Engineer: The target is a Ppx/GppA phosphatase C-terminal domain-containing protein from Actinomycetota: MSPPSPHHRHSYYVIRNSDLLSGFTDREIELIALIARYHRKGLPRATHPEFAALPKADQRLVRACAGLLRICIGLDRTHDARVAAIEVQADDGLLTVTAVPRDGVDIGLELFSAAERTDLLTEALDLTVQVAGAT

The starting binder is a nanobody: QVQLVESGGGLVQPGGSLRLSCAASGFTISGYIMNWYRQVPGQGLEWVTSIDVNGKTFYADSVKGRFTVSRDNPKSTVSLQMNSLKPEDTGVYYCMAQATRPSQESHWGQGTQVTVSS

The predicted pose of the binder on its target:
């Protein structure tokens, strides 16, 4: 029986121990596993040994990818694929994540949820991150 | 208890001005990016402006040159000066404290109504 908590660490161990990723290097598997661990609300911290052992460039990559994934999870809050596409633009300290809805679909709840999930990407990039709907 | 409370909304004629205020209690705003969003009738939630922890400001193209955001960290307030108001500025304006670290929580206000009509 799996331990009951925490669920985000469970994803790490499943990925790390999977035979399905045999075409990736050990480094690539570790990065994928850490991104899966940290896309939920939890800090990739210096006290986490697997994260702390990474070179600084890989630490930044893990934080940025997990941060973007947290936003994307908010954009698919209803699991109905209401967002058809994402566009990203960076300009002068601002990162804009623009969600493009499917035709005739309201994505207000998705935008609200995604706007609350920008913290890790903001920290990783040292940018102001905002989420907007396409006009 | 953490709260953001907006005030200053109302009815104004086109070309008029309003000043919105957002008061925070139960936390300090100094580590947060402070935002204004608006819910426009018949449209979704729209980002209006941000002011970051260092006081750098960002504006949606639709409000540049007309709106000015400011923050007063000791008083835990954010203000939005809205000039040259247009009917398309009508909506419910929300103050939002955006977390900049995963250890923080983001907070939304309840909103204040702005109506621009003849």
């Amino acid at each position: 029986m799996s331990p009951p908590s925490p669920h985000h660490r469970h994803s790490y161990y499943v990925i790390r121990n999977s035979d399905l990723l045999s075409g990736f290097t050990d480094r690539e598997i570790e990065l994928i596993a850490l991104i899966a661990r940290y896309h939920r609300k939890g800090l990739p911290r210096a006290t986490h040994p697997e994260f702390a052992a990474l070179p600084k460039a890989d630490q930044r990559l893990v934080r940025a990818c997990a941060g973007l994934l947290r936003i994307c999870i908010g954009l698919d809050r209803t699991h109905d694929a209401r967002v058809a596409a994402i566009e990203v633009q960076a300009d002068d300290g601002l990162l804009t994540v623009t969600a493009v809805p499917r035709d005739g679909v309201d994505i207000g709840l998705e935008l609200f949820s995604a706007a609350e999930r920008t913290d890790l990407l903001t920290e990783a990039l040292d940018l102001t991150v905002q989420v907007a709907g396409a006009t | 208890q953490v709260q953001l409370v907006e005030s200053g909304g109302g009815l104004v004629q086109p070309g008029g001005s309003l000043r919105l205020s957002c008061a925070a209690s139960g936390f300090t705003i100094s580590g947060y990016i402070m935002n204004w969003y608006r819910q426009v009738p018949g449209q979704g939630l729209e980002w209006v402006t941000s002011i970051d922890v260092n006081g750098k400001t960002f504006y949606a193209d639709s409000v540049k040159g007309r709106f000015t955001v400011s923050r007063d960290n000791p008083k835990s307030t954010v203000s939005l000066q809205m000039n040259s108001l247009k009917p398309e500025d009508t909506g419910v304006y929300y103050c939002m404290a955006q977390a900049t670290r995963p250890s923080q929580e983001s907070h939304w206000g309840q909103g204040t109504q702005v109506t621009v009509s003849s």

Where do they meet?

Analyst: The binder's CDR3 and nearby framework lie against a helical stretch of the target, from F112 to E123. Its CDR1, CDR2 and framework W47 cover the target's strand around T128 and the region around D92. Numbering is sequential along each chain, not by an antibody scheme. All structures and binding outcomes here are computed estimates, and none has been measured.

Engineer: What does T to S at position 100 do?

Analyst: In CDR3, T100 rests against target T122. The edit is predicted to be harmless but brings no gain, so the starting design stays. Serine only grazes target D119, T122 and E123, suggesting that threonine's methyl group adds contact without being essential.

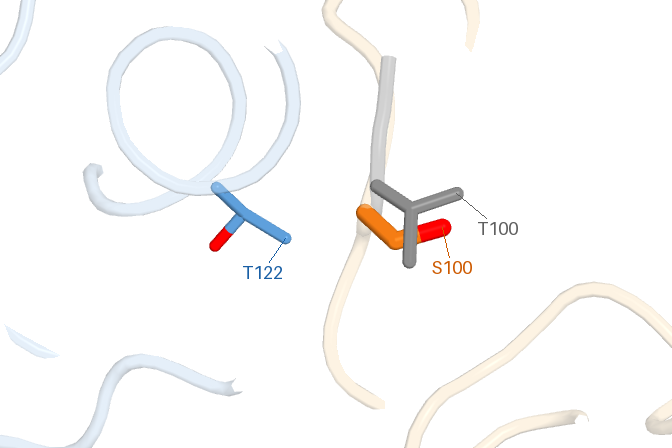
T to S at position 100 beside target T122, with the old side chain gray, the new one orange and target residues blue. The close-ups each come from a single predicted structure, whose polar contacts are dashed; the text counts only contacts that most of the models share.

Engineer: How about S to R at position 50, F to L at 58, P to S at 102 and S to A at 106?

Analyst: In CDR2, S50 brushes target T128, and F58 lies against target G93, L94 and T128. In CDR3, P102 meets target L43 and L120, and S106 meets target E116. This candidate is expected to be a far weaker binder than the start. It has no reliable modelled placement, so contacts cannot explain the loss.

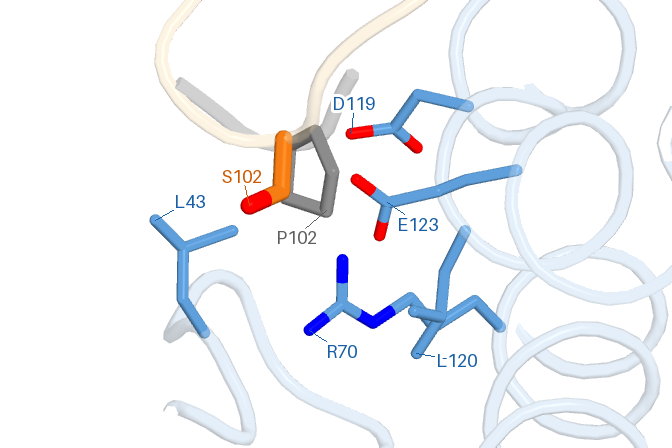
P to S at position 102, laid onto the earlier design's pose, near target L43 and L120.

Engineer: And I to F at position 33 with P to I at 102?

Analyst: I33, in CDR1, touches target T128, while P102 sits against the two target leucines. The pair badly underperforms the start in silico. Its pose is uncertain; the larger ring might crowd the target strand, but neither edit is isolated.

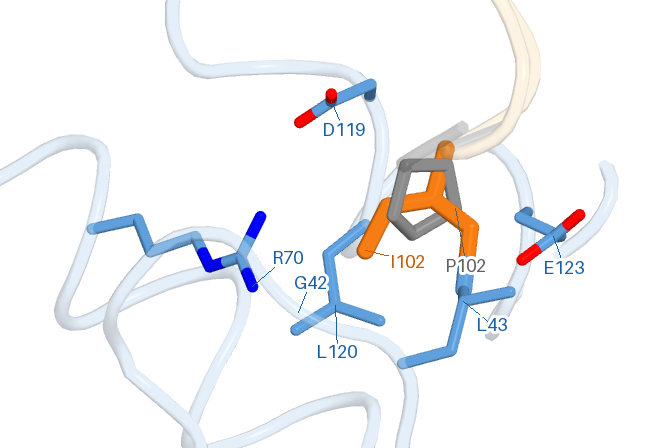
P to I at position 102, with target L43, D119, L120 and E123.

Engineer: What about S to Y at position 106 alone?

Analyst: That serine nestles against target E116. Tyrosine is predicted to be very damaging relative to the start. No dependable pose emerges, though a bulky ring plausibly lacks room so close to the helix.

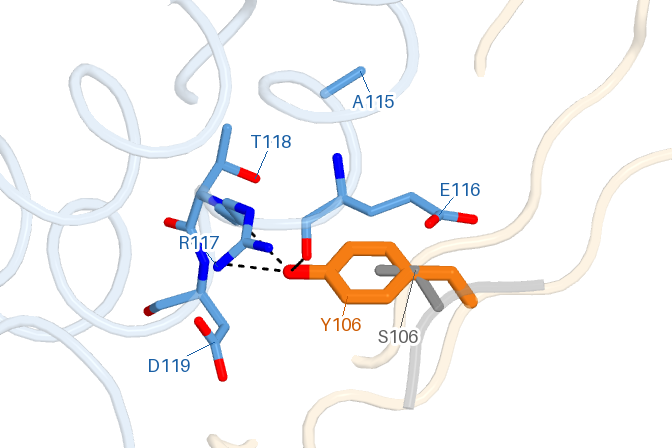
S to Y at position 106, with target A115 through D119.

Engineer: Take T to N at position 100 with R to Y at 101.

Analyst: T100 contacts target T122, and its CDR3 neighbor R101 skims target D119 and E123. Against the start, the pair is predicted to be very harmful. The binding arrangement is unresolved. Losing a positive charge near two acidic residues could matter, but so could the asparagine.

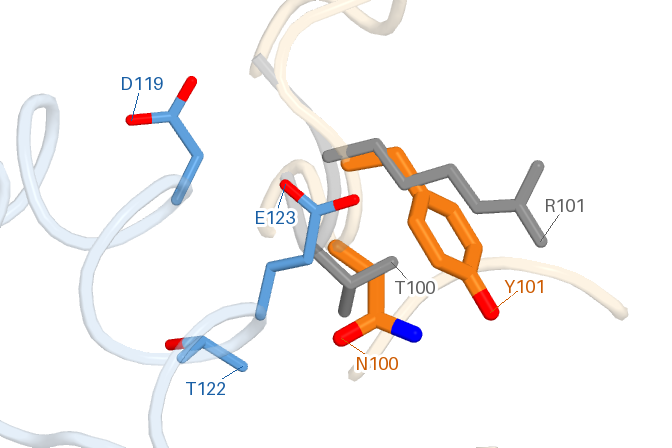
T to N at position 100 and R to Y at 101, with target D119, T122 and E123.

Engineer: What happens with P to D at position 102?

Analyst: This replaces the proline lying against target L43 and L120. The candidate is expected to be a weaker binder than the start. It cannot be placed with confidence, but a carboxylate probably suits neither those leucines nor the target's nearby acidic D119 and E123.

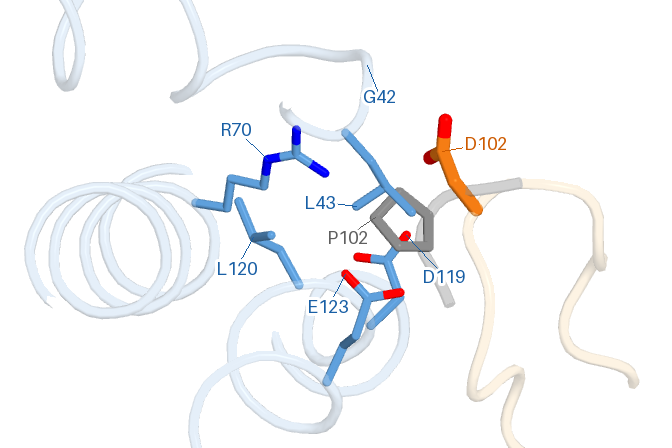
P to D at position 102, with target L43, D119, L120 and E123.

Engineer: And F to A at position 58 with T to L at 100?

Analyst: F58 covers target G93, L94 and T128, and T100 meets target T122. The candidate underperforms the start by a wide margin in silico. Without a trustworthy pose, the missing ring and the larger residue at 100 both remain possible causes.

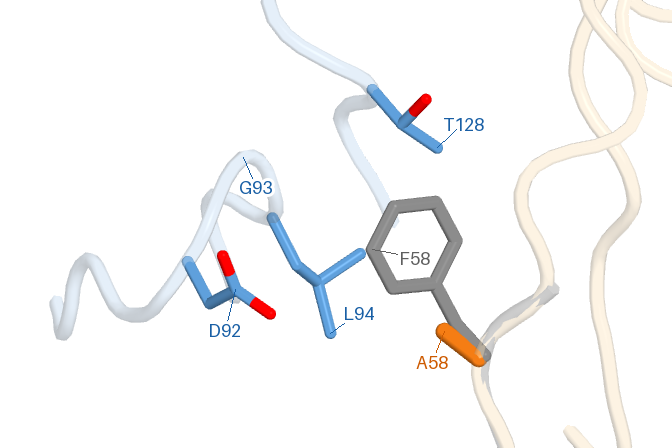
F to A at position 58, laid onto the earlier design's pose, near target G93, L94 and T128.

Engineer: Consider I to V at position 33, A to L at 99, P to R at 102 and S to D at 103.

Analyst: I33 meets target T128. In CDR3, A99 grazes target T118 and D119, P102 touches target L43 and L120, and S103 has no consistent partner. Together the edits are predicted to be highly damaging, and the start remains the best design so far. The modelled complex is too uncertain to show why.

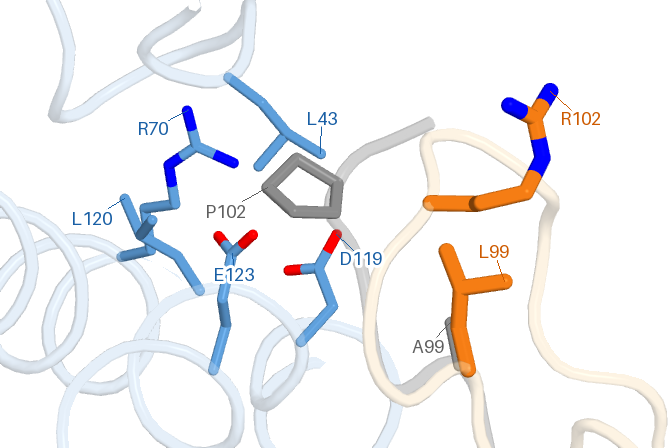
P to R at position 102 and A to L at 99, with target L43, D119 and L120.

Engineer: What does M to F at position 96 do?

Analyst: M96, at the base of CDR3, leans on target A115. The edit is predicted to be helpful and is carried forward. Phenylalanine reaches both A115 and E116 on the target, so its flat ring probably covers the helix more fully.

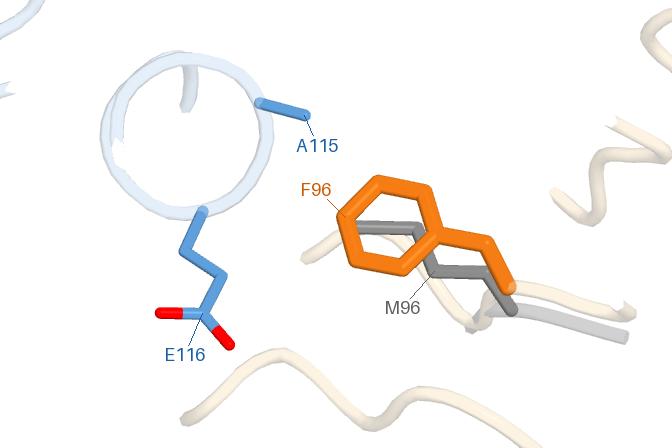
M to F at position 96, with target A115 and E116.

Engineer: On that design, what about A to Y at position 99?

Analyst: Here the alanine only brushes target D119. Tyrosine is predicted to be very harmful. It adds no contact, while binder Q98 loses its hydrogen bond to the backbone of target V129, and binder T100 comes away from target T122. The bulk seems to displace its neighbors.

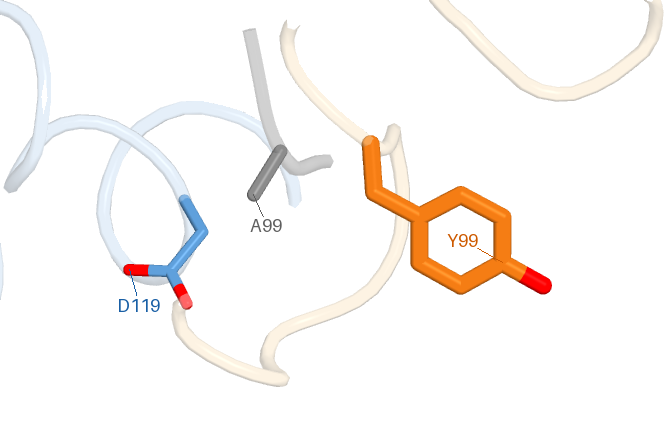
A to Y at position 99, with target D119.

Engineer: And F to W at position 96?

Analyst: F96 spans target A115 and E116. Tryptophan underperforms it in silico, so phenylalanine stays. W96 keeps only target A115, and binder W108 stops resting against target E116. The double ring may be too large for this space.

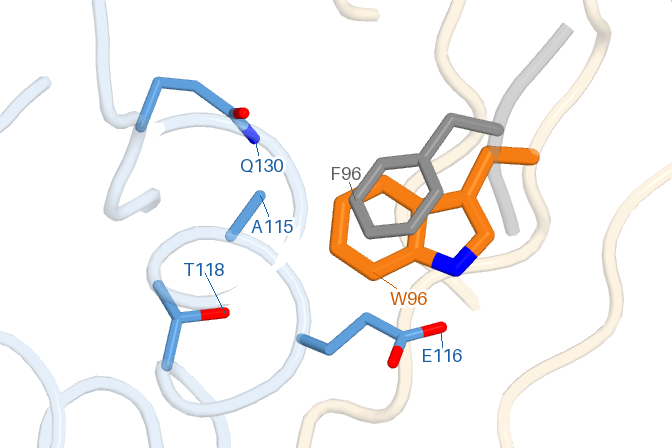
F to W at position 96, with target A115, E116, T118 and Q130.

Engineer: How does S to L at position 50 fare with P to I at 102?

Analyst: S50 scarcely reaches target T128, and P102 sits on target L43 and L120. The pair is predicted to be advantageous, giving a new best design so far. L50 lies against target T128 and Q130. I102 contacts target D119, and its backbone hydrogen-bonds to target E123. Binder F58 loses target G93 and T128, but the new contacts apparently outweigh that.

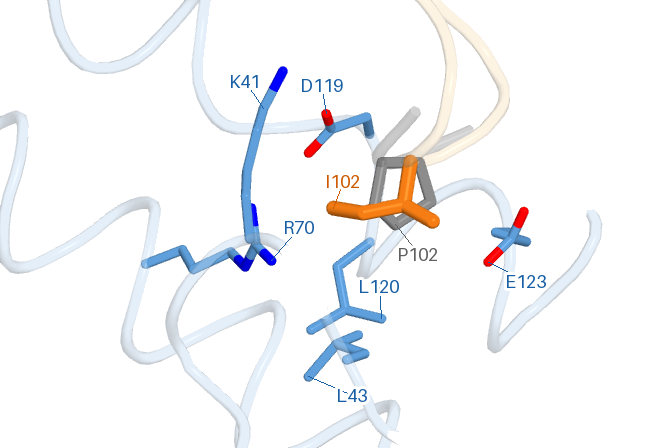
P to I at position 102, with target L43, D119, L120 and E123.

Engineer: What of I to H at position 33, Q to L at 98, A to Y at 99 and S to N at 106?

Analyst: I33 touches target T128, and Q98 in CDR3 hydrogen-bonds to target T118 and the V129 backbone. A99 lightly contacts target T118 and D119, as S106 does target E116. This is expected to be a much weaker binder than the best design so far. Its pose is unreliable. Leucine cannot make glutamine's side-chain hydrogen bonds, and Y99 is already unfavorable alone, so several causes are plausible.

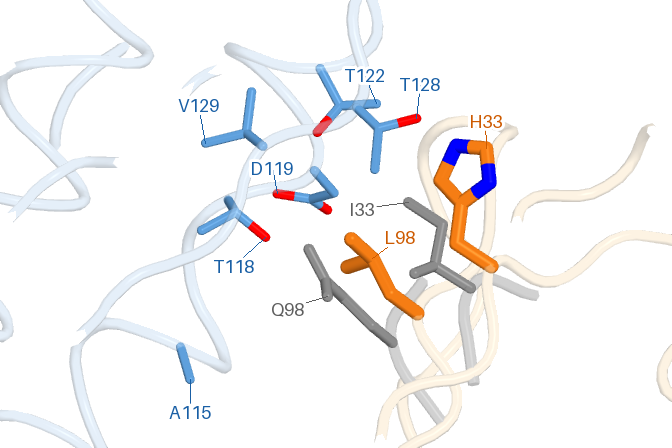
Q to L at position 98 and I to H at 33, with target T118, T128 and V129.

Engineer: And D to S at position 52, F to E at 58, T to W at 100 and E to F at 105?

Analyst: In CDR2, D52 grazes target T128 and F58 meets target L94. In CDR3, T100 meets target T122 and E105 forms a salt bridge with target K41. The set is predicted to be severely damaging and is dropped. With no credible placement, the loss cannot be traced to one edit.

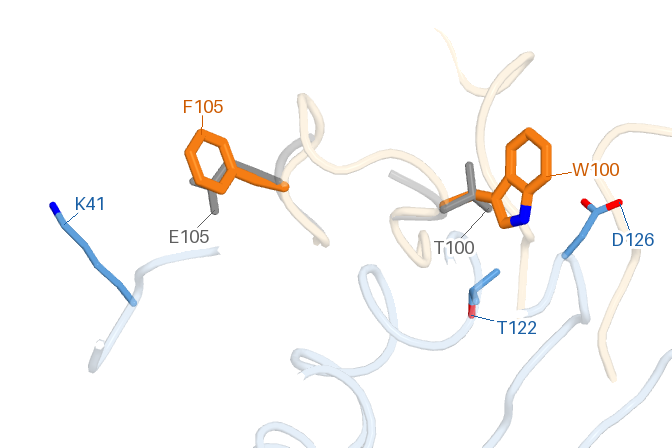
T to W at position 100 and E to F at 105, with target K41, T122 and D126.

Engineer: What about the reversion I to P at position 102?

Analyst: I102 touches target D119 and bonds through its backbone to target E123. Proline is predicted to be tolerated, with no real change, so isoleucine stays. Proline cannot donate a backbone hydrogen bond but contacts target L43, L120 and E123, which may compensate. This points to L50 as the source of the earlier pair's gain.

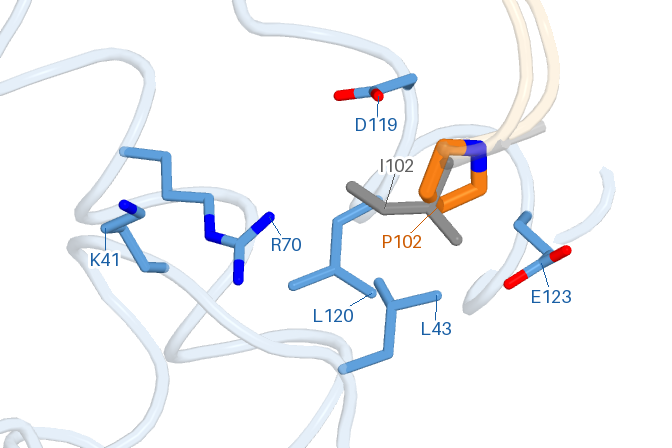
I to P at position 102, with target L43, D119, L120 and E123.

Engineer: Take R to H at position 101 with E to I at 105.

Analyst: R101 skims target D119 and E123, and E105 pairs with target K41. The candidate matches the best design so far in silico and is not adopted. H101 touches and hydrogen-bonds to target E123, while I105 has no lasting contact. Either the new bond offsets the lost salt bridge, or neither matters much.

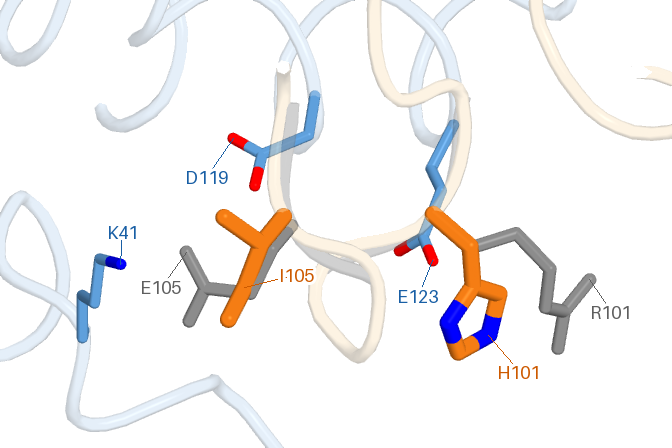
R to H at position 101 and E to I at 105, with target K41, D119 and E123.

Engineer: How about I to T at position 33, F to Y at 58, F to M at 96 and I to T at 102?

Analyst: I33 meets target T128, F58 meets target L94, and F96 covers target A115 and E116. I102 contacts target D119 and bonds to target E123. This candidate outperforms the best design so far in silico, and all four edits are kept.

Y58 retains target L94 and adds a hydrogen bond to the backbone of target D92. T102 touches target L43, D119, L120 and E123, bonding to E123 through both backbone and side chain. M96 now reaches target E116 as well as A115. T33 only brushes target T128, which binder D52 now presses against and hydrogen-bonds to, and binder W47 gains target A132. The hydroxyls at 58 and 102 plausibly add bonds while preserving packing, but no edit can be credited alone.

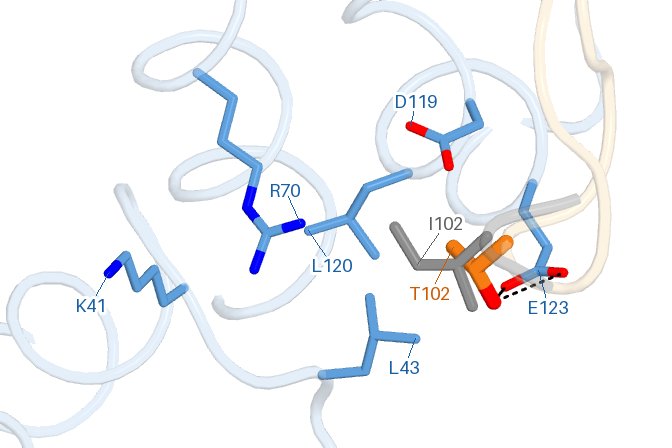
I to T at position 102, with target L43, D119, L120 and E123.

Engineer: And D to Y at position 52 with R to K at 101?

Analyst: D52 contacts and hydrogen-bonds to target T128, while R101 grazes target D119 and E123. The pair is predicted to be very harmful and is not kept. Y52 still touches target T128 but loses the bond, and binder W47 loses target A132. K101 preserves the charge and light contacts, making position 52 the likelier cause, though it is not isolated.

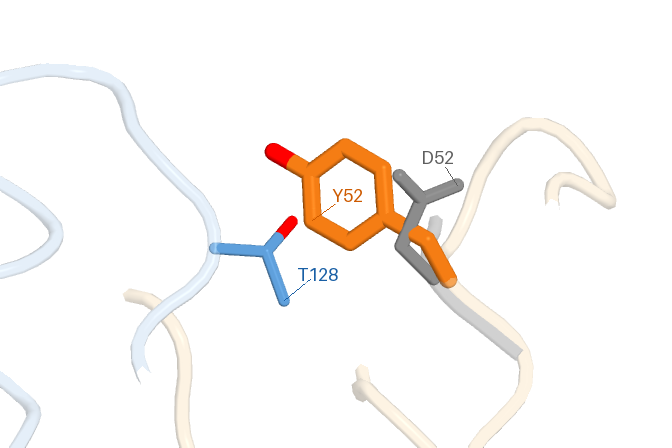
D to Y at position 52, with target T128.

Engineer: Which design comes out best overall?

Analyst: The one with I to T at position 33, S to L at 50, F to Y at 58 and P to T at 102. Its interface is confidently modelled, and it is expected to be a far stronger binder than the start.

Its sequence is: QVQLVESGGGLVQPGGSLRLSCAASGFTISGYTMNWYRQVPGQGLEWVTLIDVNGKTYYADSVKGRFTVSRDNPKSTVSLQMNSLKPEDTGVYYCMAQATRTSQESHWGQGTQVTVSS

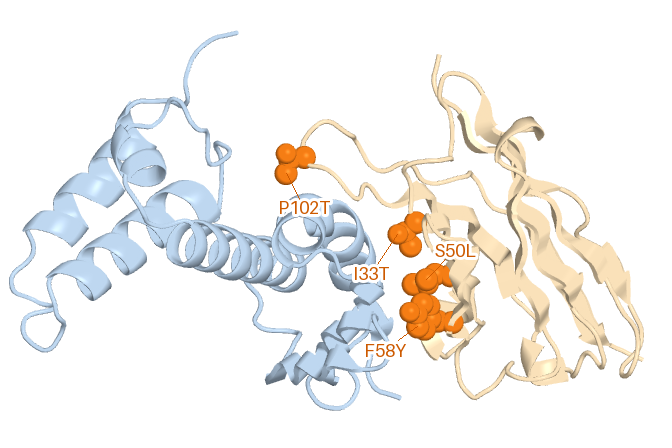
The whole final complex, with the target pale blue, the binder pale orange and side chains that differ from the start as orange spheres.

Engineer: What does this target want from a binder?

Analyst: Along the target's strand, the predictions favor hydrophobic cover from binder W47 and L50, with hydrogen bonds from binder D52 to target T128, binder Q98 to the target's V129 backbone, and framework Y37 to the target's V131 backbone. At target D92, they favor the charge of binder K56 and the hydroxyl of binder Y58.

Against the helix, they favor binder W108, methionine or phenylalanine at 96, and threonine or serine at 100. Position 102 accepts proline or isoleucine, while the best design's threonine suits both the target's leucines and its E123. The salt bridge from binder E105 appears replaceable.

They disfavor aspartate at binder position 102, tryptophan at 96, and tyrosine at 99, 106 and probably 52. A small residue with little contact is not always spare room: leucine appears to help at 50, but 99 and 106 seem best kept small.